# Antibody edits against a Jeotgalibaca cupin

The target is a cupin type-2 domain-containing protein from Jeotgalibaca.

Target sequence: MSEFVHQEDHFNPISDYSERAIAVYNDDLMAVKVRFNQLTDDRNMHQHMHQQLTYVVRGSFRFYKDDEEIVVKAGDSLLFEPHVRHGCIPLEVNSELFDIFTPMRDEFLDVTKSN

Starting Fv (heavy and light chains, each numbered sequentially): VH: EVQLVESGGGLVQPGGSLRLSCAASGFTSIGLGMHWVRQAPGKGLEWVASIRLVRGRTYYADSVKGRFTISADTSKNTAYLQMNSLRAEDTAVYYCAREGNIDPGGDNLQFEYWGQGTLVTVSS VL: DIQMTQSPSSLSASVGDRVTITCRASQSVYEALAWYQQKPGKAPKLLIYSADKLLSGVPSRFSGSRSGTDFTLTISSLQPEDFATYYCQQYADYSLTFGQGTKVEIK

The two are predicted to dock like this:
């Protein structure tokens, strides 16, 4: 598990248009930040067993949930139940999300140094 | 070249114990998990156990809970399966397997990499 | 415990045939389903993940689909190297299960 408090973000690229920083976590919860440093049409639709709470920290997004879509902006929050298909595109450069997962997503932690 | 190599199989009497090893090589990272899948002669595949490498969480099929223990030594890129209280129905080829992180953002519990298997025979 | 039931248990087909194998889950596994091919004496080989996504390097004659709890693996035109046993596997949570297998034999 991480420290009680997280104060400095270390963003790592996860695609050509986005990067992730790990915030706090334990065995049951994980919080991460995702920043979109370029606009993209790639919705990156996916689904996972983890329930996801998303808070829009900055900017705006078009979010997709199954066949529905909605535009959200800083201050808005979204909930994705386990296995619900979802994706998003940023509507402004440097739009940022704060994602909380339960259970924690250990695949976001790199146990070894990979390039 | 990436490889998973199982070892430690053999003949053992009912009630006995064996420890299987799965050595990983050629990977650029230790991955997210190591898994054991077995196949009894002439039968289908059966998942046995998994370990999540980052925090050491373990998961077991009901058929082996309390008897088998999966562990890993990430410094050696090796996973282990300690098999105790072996029964005739545990006779199988034991494969180790590893996910390949092929579904970014999604779940990756599908096995892209497999070893060649090691035979465990439980017979008196 | 999620049971995966494959059908048929075996089938005979000729080169060039369209082959369909089904897998039914005892409860929803959403799209968390993989398909594997296994030849005698060899380890299984992953073909499809997330119900319908083809792994890189797998021939395009293989495809997968989902309808509710029913999943289908299709080989559009069977080739000699496709005679094998096929397994589905659900991974909707950390408690994994395989179907019992479908053997595809030469007619």
């Amino acid at each position: 598990m991480s420290e009680f408090v997280h104060q400095e973000d270390h963003f790592n690229p996860i695609s050509d248009y986005s990067e992730r920083a790990i915030a706090v976590y334990n065995d049951d919860l994980m919080a991460v930040k995702v920043r979109f440093n370029q606009l993209t049409d790639d919705r990156n639709m996916h689904q996972h067993m983890h329930q996801q709470l998303t808070y829009v920290v900055r900017g705006s997004f078009r979010f997709y949930k199954d066949d529905e879509e909605i535009v959200v902006k800083a201050g808005d929050s979204l909930l994705f139940e386990p296995h619900v298909r979802h994706g998003c595109i940023p509507l402004e450069v440097n739009s940022e999300l704060f994602d909380i997962f339960t259970p924690m997503r250990d695949e976001f932690l790199d146990v070894t140094k990979s390039n | 070249e990436v490889q998973l190599v199982e070892s430690g199989g053999g003949l053992v009497q009912p009630g006995g114990s064996l420890r299987l090893s799965c050595a990983a090589s050629g990977f650029t990272s230790i991955g997210l998990g190591m898994h054991w899948v077995r196949q009894a002669p002439g039968k289908g595949l059966e998942w046995v156990a998994s370990i999540r490498l980052v925090r050491g969480r373990t998961y077991y099929a009901d058929s082996v809970k309390g008897r088998f223990t999966i562990s890993a030594d990430t410094s050696k890129n090796t996973a282990y399966l300690q098999m105790n209280s072996l029964r005739a129905e545990d006779t199988a080829v034991y494969y180790c397997a590893r996910e390949g992180n092929i579904d970014p953002g999604g779940d990756n519990l599908q096995f892209e990499y497999w070893g060649q298997g090691t035979l465990v025979t439980v017979s008196s | 415990d999620i049971q995966m039931t494959q059908s048929p248990s075996s089938l005979s087909a000729s080169v060039g045939d369209r082959v369909t194998i089904t897998c039914r889950a005892s409860q929803s596994v959403y799209e968390a389903l993989a398909w594997y091919q296994q030849k005698p004496g060899k380890a299984p080989k992953l073909l499809i993940y997330s119900a319908d996504k083809l792994l890189s390097g797998v021939p395009s004659r293989f495809s997968g689909s989902r309808s509710g709890t029913d999943f289908t693996l299709t080989i559009s035109s069977l080739q000699p190297e496709d005679f094998a046993t096929y397994y589905c596997q659900q991974y909707a949570d950390y408690s994994l299960t395989f179907g019992q297998g479908t053997k595809v034999e030469i007619k």

All structures and binding outcomes here are computed predictions, not measurements.

## 1. Heavy Pro104Arg

Here heavy Pro104Arg is examined, at a CDR-H3 proline that only grazes target Asn44. Binding is predicted to be enhanced, and the candidate becomes the parent. Arginine packs against target Ser15 and Asn44, hydrogen-bonds to Tyr17, forms a salt bridge with Asp42 and bonds to Asn44 through its backbone. Its reach, its charge and a backbone NH that proline lacks probably all contribute.

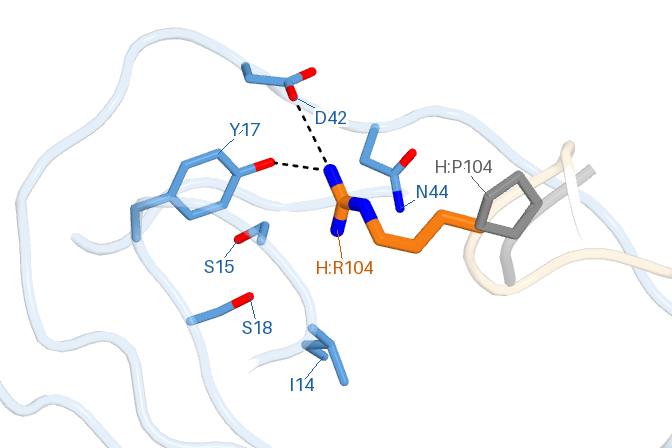
Heavy Pro104Arg near target Ser15, Tyr17, Asp42 and Asn44, with the old side chain gray, the new one orange and target residues blue. In every panel, a dashed line is a polar contact in that particular model; the discussion ignores those that don't recur across predictions.

## 2. Heavy Gly106Arg, light Tyr91Met and Asp93Asn

Heavy Gly106 makes a backbone hydrogen bond to target Arg105, while light Tyr91 and Asp93 in CDR-L3 brush target Met49. For the three edits, the predicted verdict is strongly unfavorable, and the parent stays. No reliable pose emerges. Crowding and repulsion between the new arginine and target Arg105 are plausible, but the edits cannot be separated.

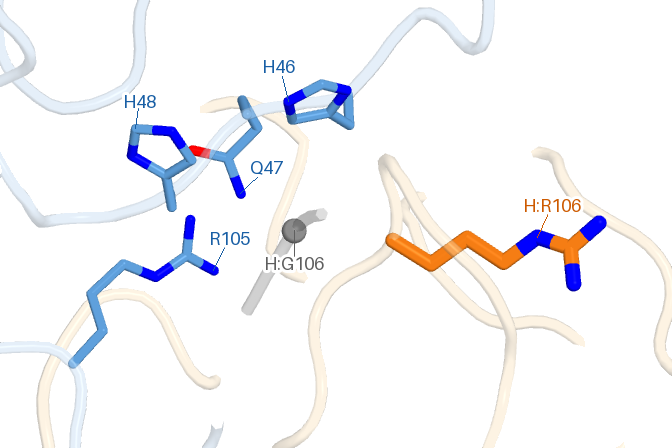
Heavy Gly106Arg, overlaid on the parent's pose, near target His46, His48 and Arg105.

## 3. Heavy Arg52Asp, light Tyr30Gly

Heavy Arg52 in CDR-H2 forms salt bridges with target Asp106 and Glu107, and light Tyr30 in CDR-L1 rests against target His83. All told, the variant is predicted to bind far more weakly and is dropped. Its placement is uncertain. Facing two acids with a third and removing an aromatic contact could each be costly.

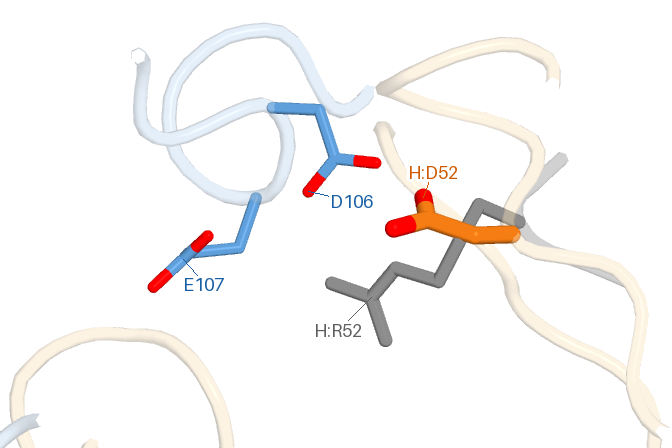
Heavy Arg52Asp, overlaid on the parent's pose, near target Asp106 and Glu107.

## 4. Heavy Gly106Arg, light Tyr94Leu

Here heavy Gly106, bonded to target Arg105, is edited together with light Tyr94, which lies against target Met49. Predicted binding is greatly diminished, so the parent stands. Again the complex cannot be modelled with confidence. Heavy Gly106Arg, shared with candidate 2, is the likeliest cause, although it is not tested alone.

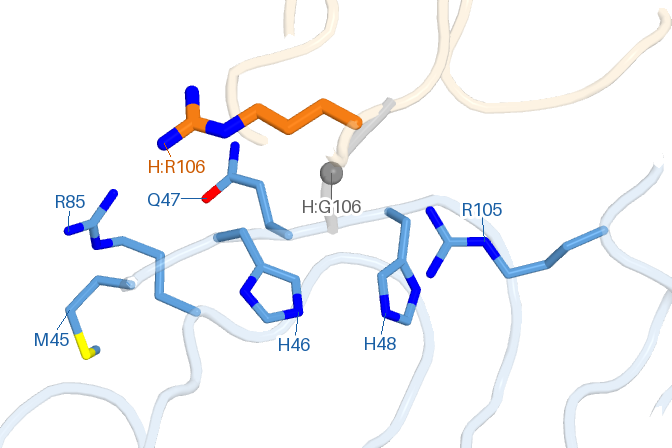
Heavy Gly106Arg near target His46, Gln47, His48 and Arg105.

## 5. Heavy Arg55Leu, light Ala92Phe

Heavy Arg55 forms a salt bridge with target Asp27 and contacts Met104 and Asp106. Light Ala92 makes a backbone hydrogen bond to target His83. Looking at the pair, the computed verdict is favorable, and both edits carry forward. Light Phe92 keeps the bond and adds packing on target His83, whereas heavy Leu55 only skims target Asp27 and Met104. Nearby, heavy Leu32 and Val54 gain contacts with target Asp106 and Val111, respectively. Added packing may outweigh the lost polar contacts, but neither edit can take sole credit.

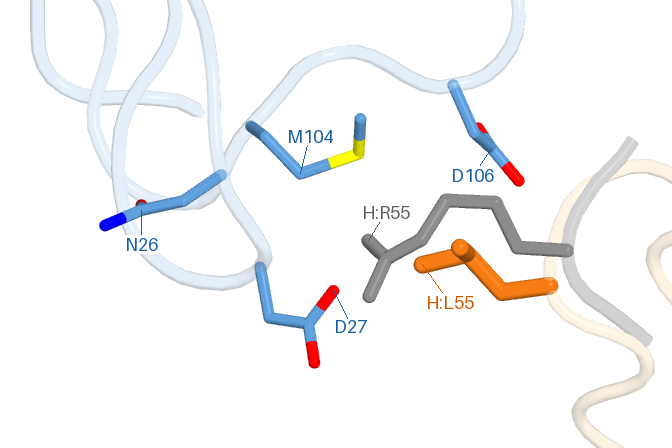
Heavy Arg55Leu near target Asp27, Met104 and Asp106.

## 6. Heavy Ser29Tyr and Gly105Gln

Heavy Ser29 in CDR-H1 lightly touches target Asp110 and Thr112, and heavy Gly105 hydrogen-bonds through its backbone to target Arg105. This variant is expected to bind much more weakly and is set aside. The tyrosine packs on target Asp110, and the glutamine meets His46 while keeping the backbone bond. However, heavy Arg104 loses its bonds to target Tyr17, Asp42 and Asn44, suggesting that a side chain at heavy 105 displaces its neighbor.

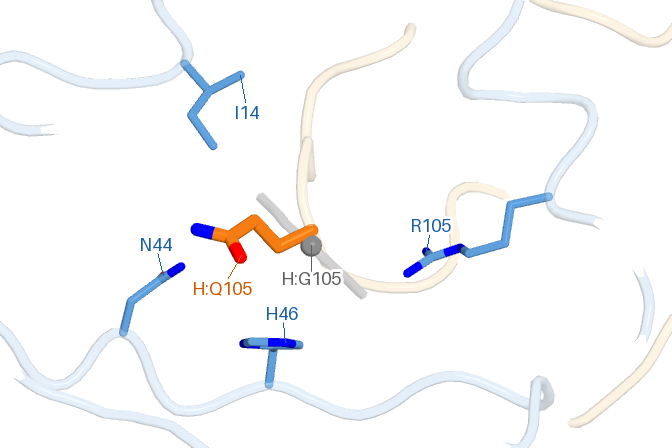
Heavy Gly105Gln near target Asn44, His46 and Arg105.

## 7. Light Tyr30Thr and Tyr94Asn

Here light Tyr30 and Tyr94, which cover target His83 and Met49 respectively, are replaced. Predicted binding is diminished, and the parent is retained. The threonine only grazes target Gln47 and His83, and the asparagine finds no lasting contact. Small polar side chains seem unable to supply the rings' broad packing surface.

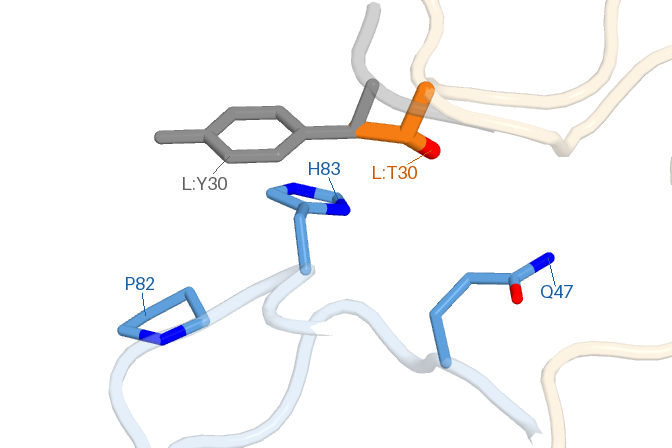
Light Tyr30Thr near target Gln47, Pro82 and His83.

## 8. Heavy Gly31Ser

Heavy Gly31 in CDR-H1 has no stable contact with the target. For the serine edit, the predicted verdict is about neutral, and it is not adopted. Serine brushes target Glu107, Leu109 and Asp110, while heavy Leu32 loses its packing on target Asp106. The site appears to accept a small side chain without rewarding it.

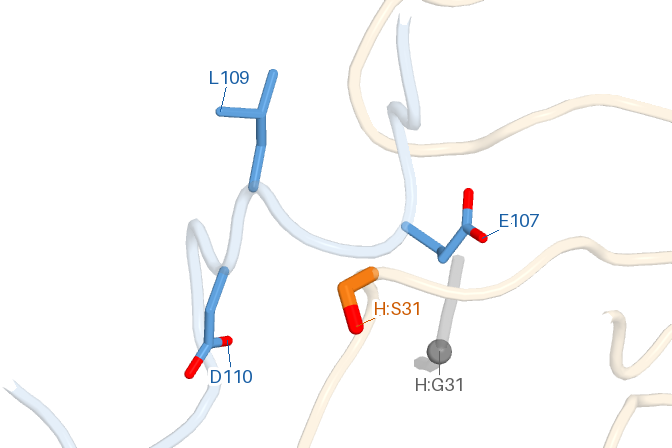
Heavy Gly31Ser near target Glu107, Leu109 and Asp110, with the parent overlaid on the candidate's pose.

## 9. Heavy Arg104Trp and Asp107Leu

Heavy Arg104 bonds to target Tyr17, Asp42 and Asn44. Heavy Asp107 packs on target His48 and Met49 and hydrogen-bonds to the backbones of Gln47 and Met49, though it sits near the like-charged Glu107. Overall, the variant is predicted to bind far more weakly and is discarded. No dependable pose is found. Hydrophobic replacements probably dismantle the polar network that holds CDR-H3 in place.

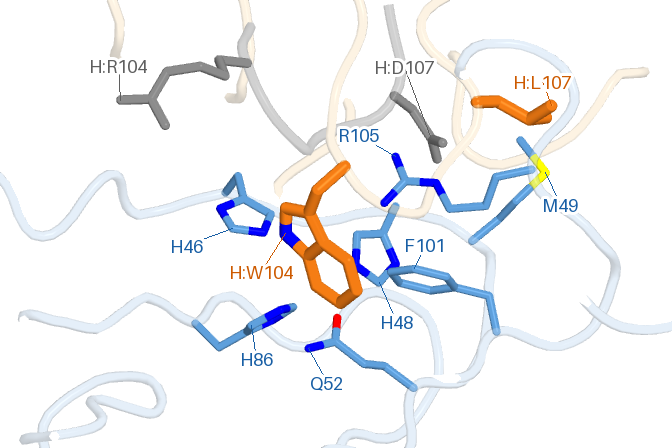
Heavy Arg104Trp and Asp107Leu, overlaid on the parent's pose, near target His46, His48, Met49 and Arg105.

## 10. Light Tyr30Val and Tyr91Leu

Here the edits affect light Tyr30, against target His83, and light Tyr91, in slight contact with target Gln47. Modelled binding is sharply diminished, leaving the parent in place. Valine still packs on target His83 and leucine grazes it, while heavy Asp107 loses its packing on target Met49. Other heavy-chain contacts are both gained and lost, so the contacts do not fully explain so large a drop.

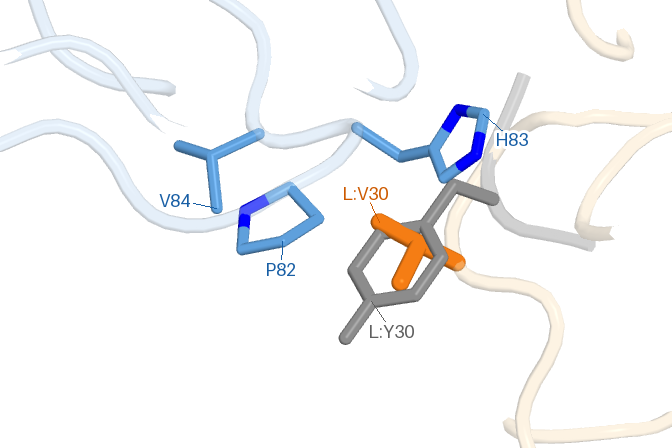
Light Tyr30Val near target Pro82, His83 and Val84.

## 11. Heavy Leu53Gly, light Asp93Asn

Heavy Leu53 in CDR-H2 packs against target Val111, and light Asp93 brushes target Met49. The computed verdict on these edits is unfavorable, and neither is kept. The asparagine behaves much like the aspartate, but the glycine only skims target Asp106. Heavy Val54 also leaves target Val111, and heavy Leu32 trades target Asp106 and Glu107 for Lys113. Lost hydrophobic packing is the likely cost.

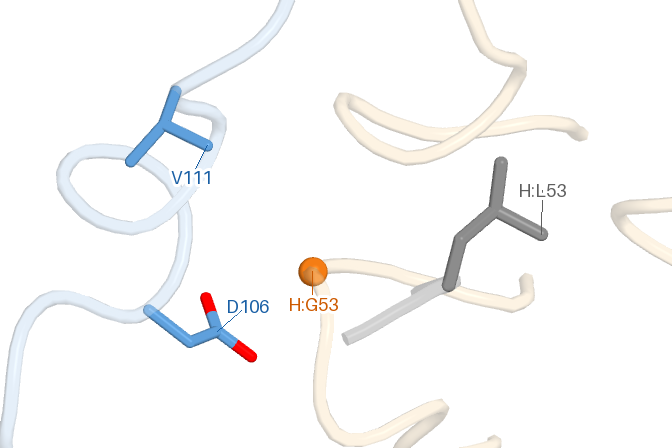
Heavy Leu53Gly near target Asp106 and Val111.

## 12. Heavy Ser29Asn and Gly105Tyr, light Glu31Asp

Heavy Ser29 grazes target Asp110 and Thr112, heavy Gly105 bonds to target Arg105, and light Glu31 lies against target Arg85. All told, the variant is predicted to bind more weakly and is not kept. The asparagine loses touch with the target, while the aspartate gains a salt bridge with target Arg85. The tyrosine packs on target Ile14, Asn44 and His46, but heavy Arg104 loses its packing on Ile14 and Ser15 and its backbone bond to Asn44. As in candidate 6, heavy 105 appears to compete with its neighbor.

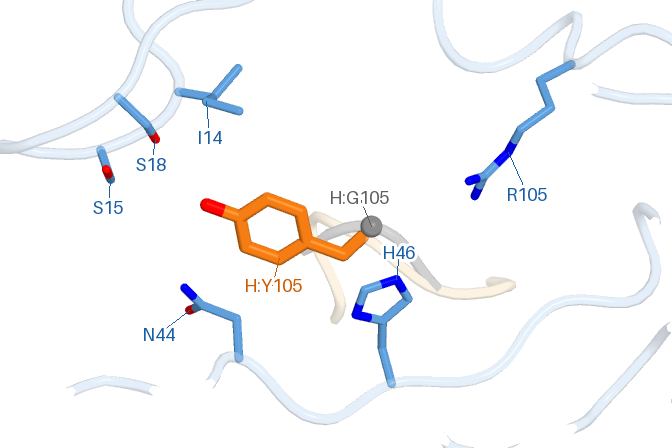
Heavy Gly105Tyr near target Ile14, Asn44, His46 and Arg105.

## 13. Heavy Gly31Ser and Gln110Phe, light Glu31Asp

Here the edits involve heavy Gly31 and CDR-H3 Gln110, neither in regular contact with the target, and light Glu31, which rests on target Arg85. Predicted binding is enhanced, and the candidate becomes the parent. The serine packs on target Glu107, the aspartate stays against Arg85, and the phenylalanine makes no lasting target contact. Heavy Arg52 regains a salt bridge with target Glu107 and, with heavy Leu55, packs on target Asp106. Heavy Gly31Ser alone was about neutral, so the gain probably needs at least one other edit, perhaps acting indirectly on loop shape.

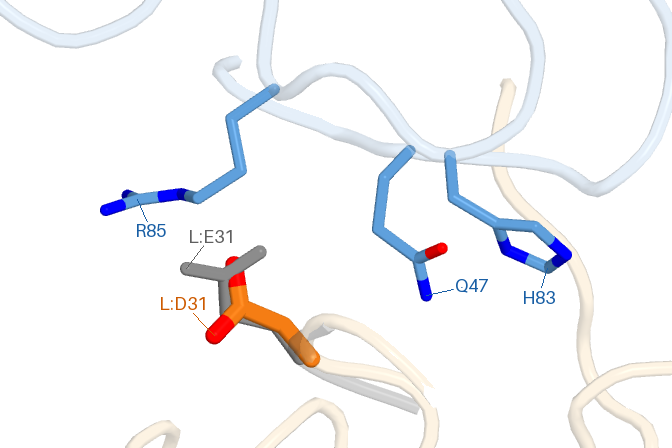
Light Glu31Asp near target Gln47, His83 and Arg85.

## 14. Heavy Arg52Gly and Gly105Tyr

Heavy Arg52 pairs with target Asp106 and Glu107, and heavy Gly105 bonds to target Arg105. Looking at both edits, the predicted verdict is strongly unfavorable, and the parent stays. The pose shifts, and the new glycine holds no target contact. The tyrosine packs on target Ile14, Asn44 and His46 and hydrogen-bonds to Ser18, but heavy Arg104 loses its bonds to target Tyr17, Asp42 and Asn44. Losing both arginine anchors likely outweighs the new contacts.

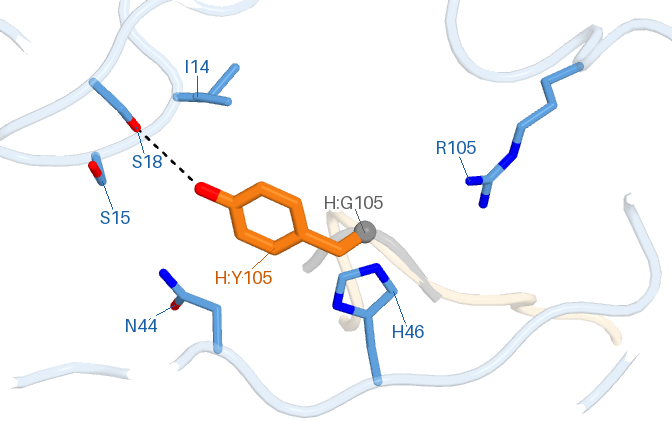
Heavy Gly105Tyr near target Ile14, Ser18, Asn44 and His46.

## What the predictions favor

Candidate 13 is the best design overall, predicted to bind far better than the start and with a confidently modelled interface. It carries heavy Gly31Ser, Arg55Leu, Pro104Arg and Gln110Phe, and light Glu31Asp and Ala92Phe.

Final sequence: VH: EVQLVESGGGLVQPGGSLRLSCAASGFTSISLGMHWVRQAPGKGLEWVASIRLVLGRTYYADSVKGRFTISADTSKNTAYLQMNSLRAEDTAVYYCAREGNIDRGGDNLFFEYWGQGTLVTVSS VL: DIQMTQSPSSLSASVGDRVTITCRASQSVYDALAWYQQKPGKAPKLLIYSADKLLSGVPSRFSGSRSGTDFTLTISSLQPEDFATYYCQQYFDYSLTFGQGTKVEIK

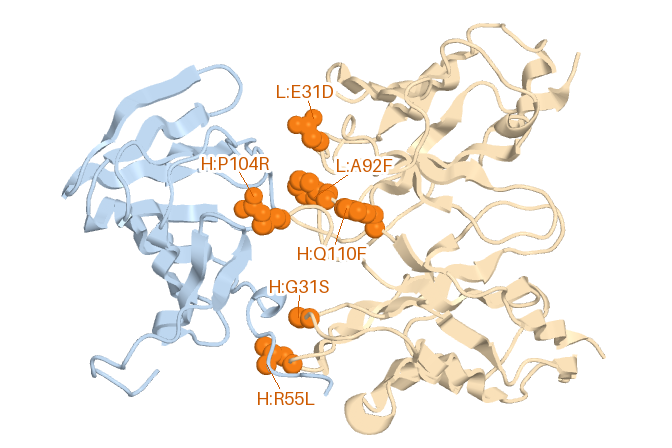
The final complex, with the target pale blue, the binder pale orange and side chains that differ from the start as orange spheres.

The predictions favor arginines facing the target's acids: heavy Arg104 at Asp42, the only gain traced to a single edit, and heavy Arg52 at Asp106 and Glu107. They favor glycines at heavy 105 and 106, whose backbones bond to target Arg105, followed by heavy Asp107 along target Gln47 to Met49. Aromatic rings suit light 30 and 92 against target His83 and light 94 against Met49. Hydrophobic side chains suit heavy 53 to 55, near target Met104, Leu109 and Val111.

On evidence mostly from combined edits, the predictions discourage bulk at heavy 105 or 106, removal of the charges at heavy 52, 104 or 107, and smaller replacements for the light-chain tyrosines. New contacts appear to be a poor trade when they displace heavy Arg104.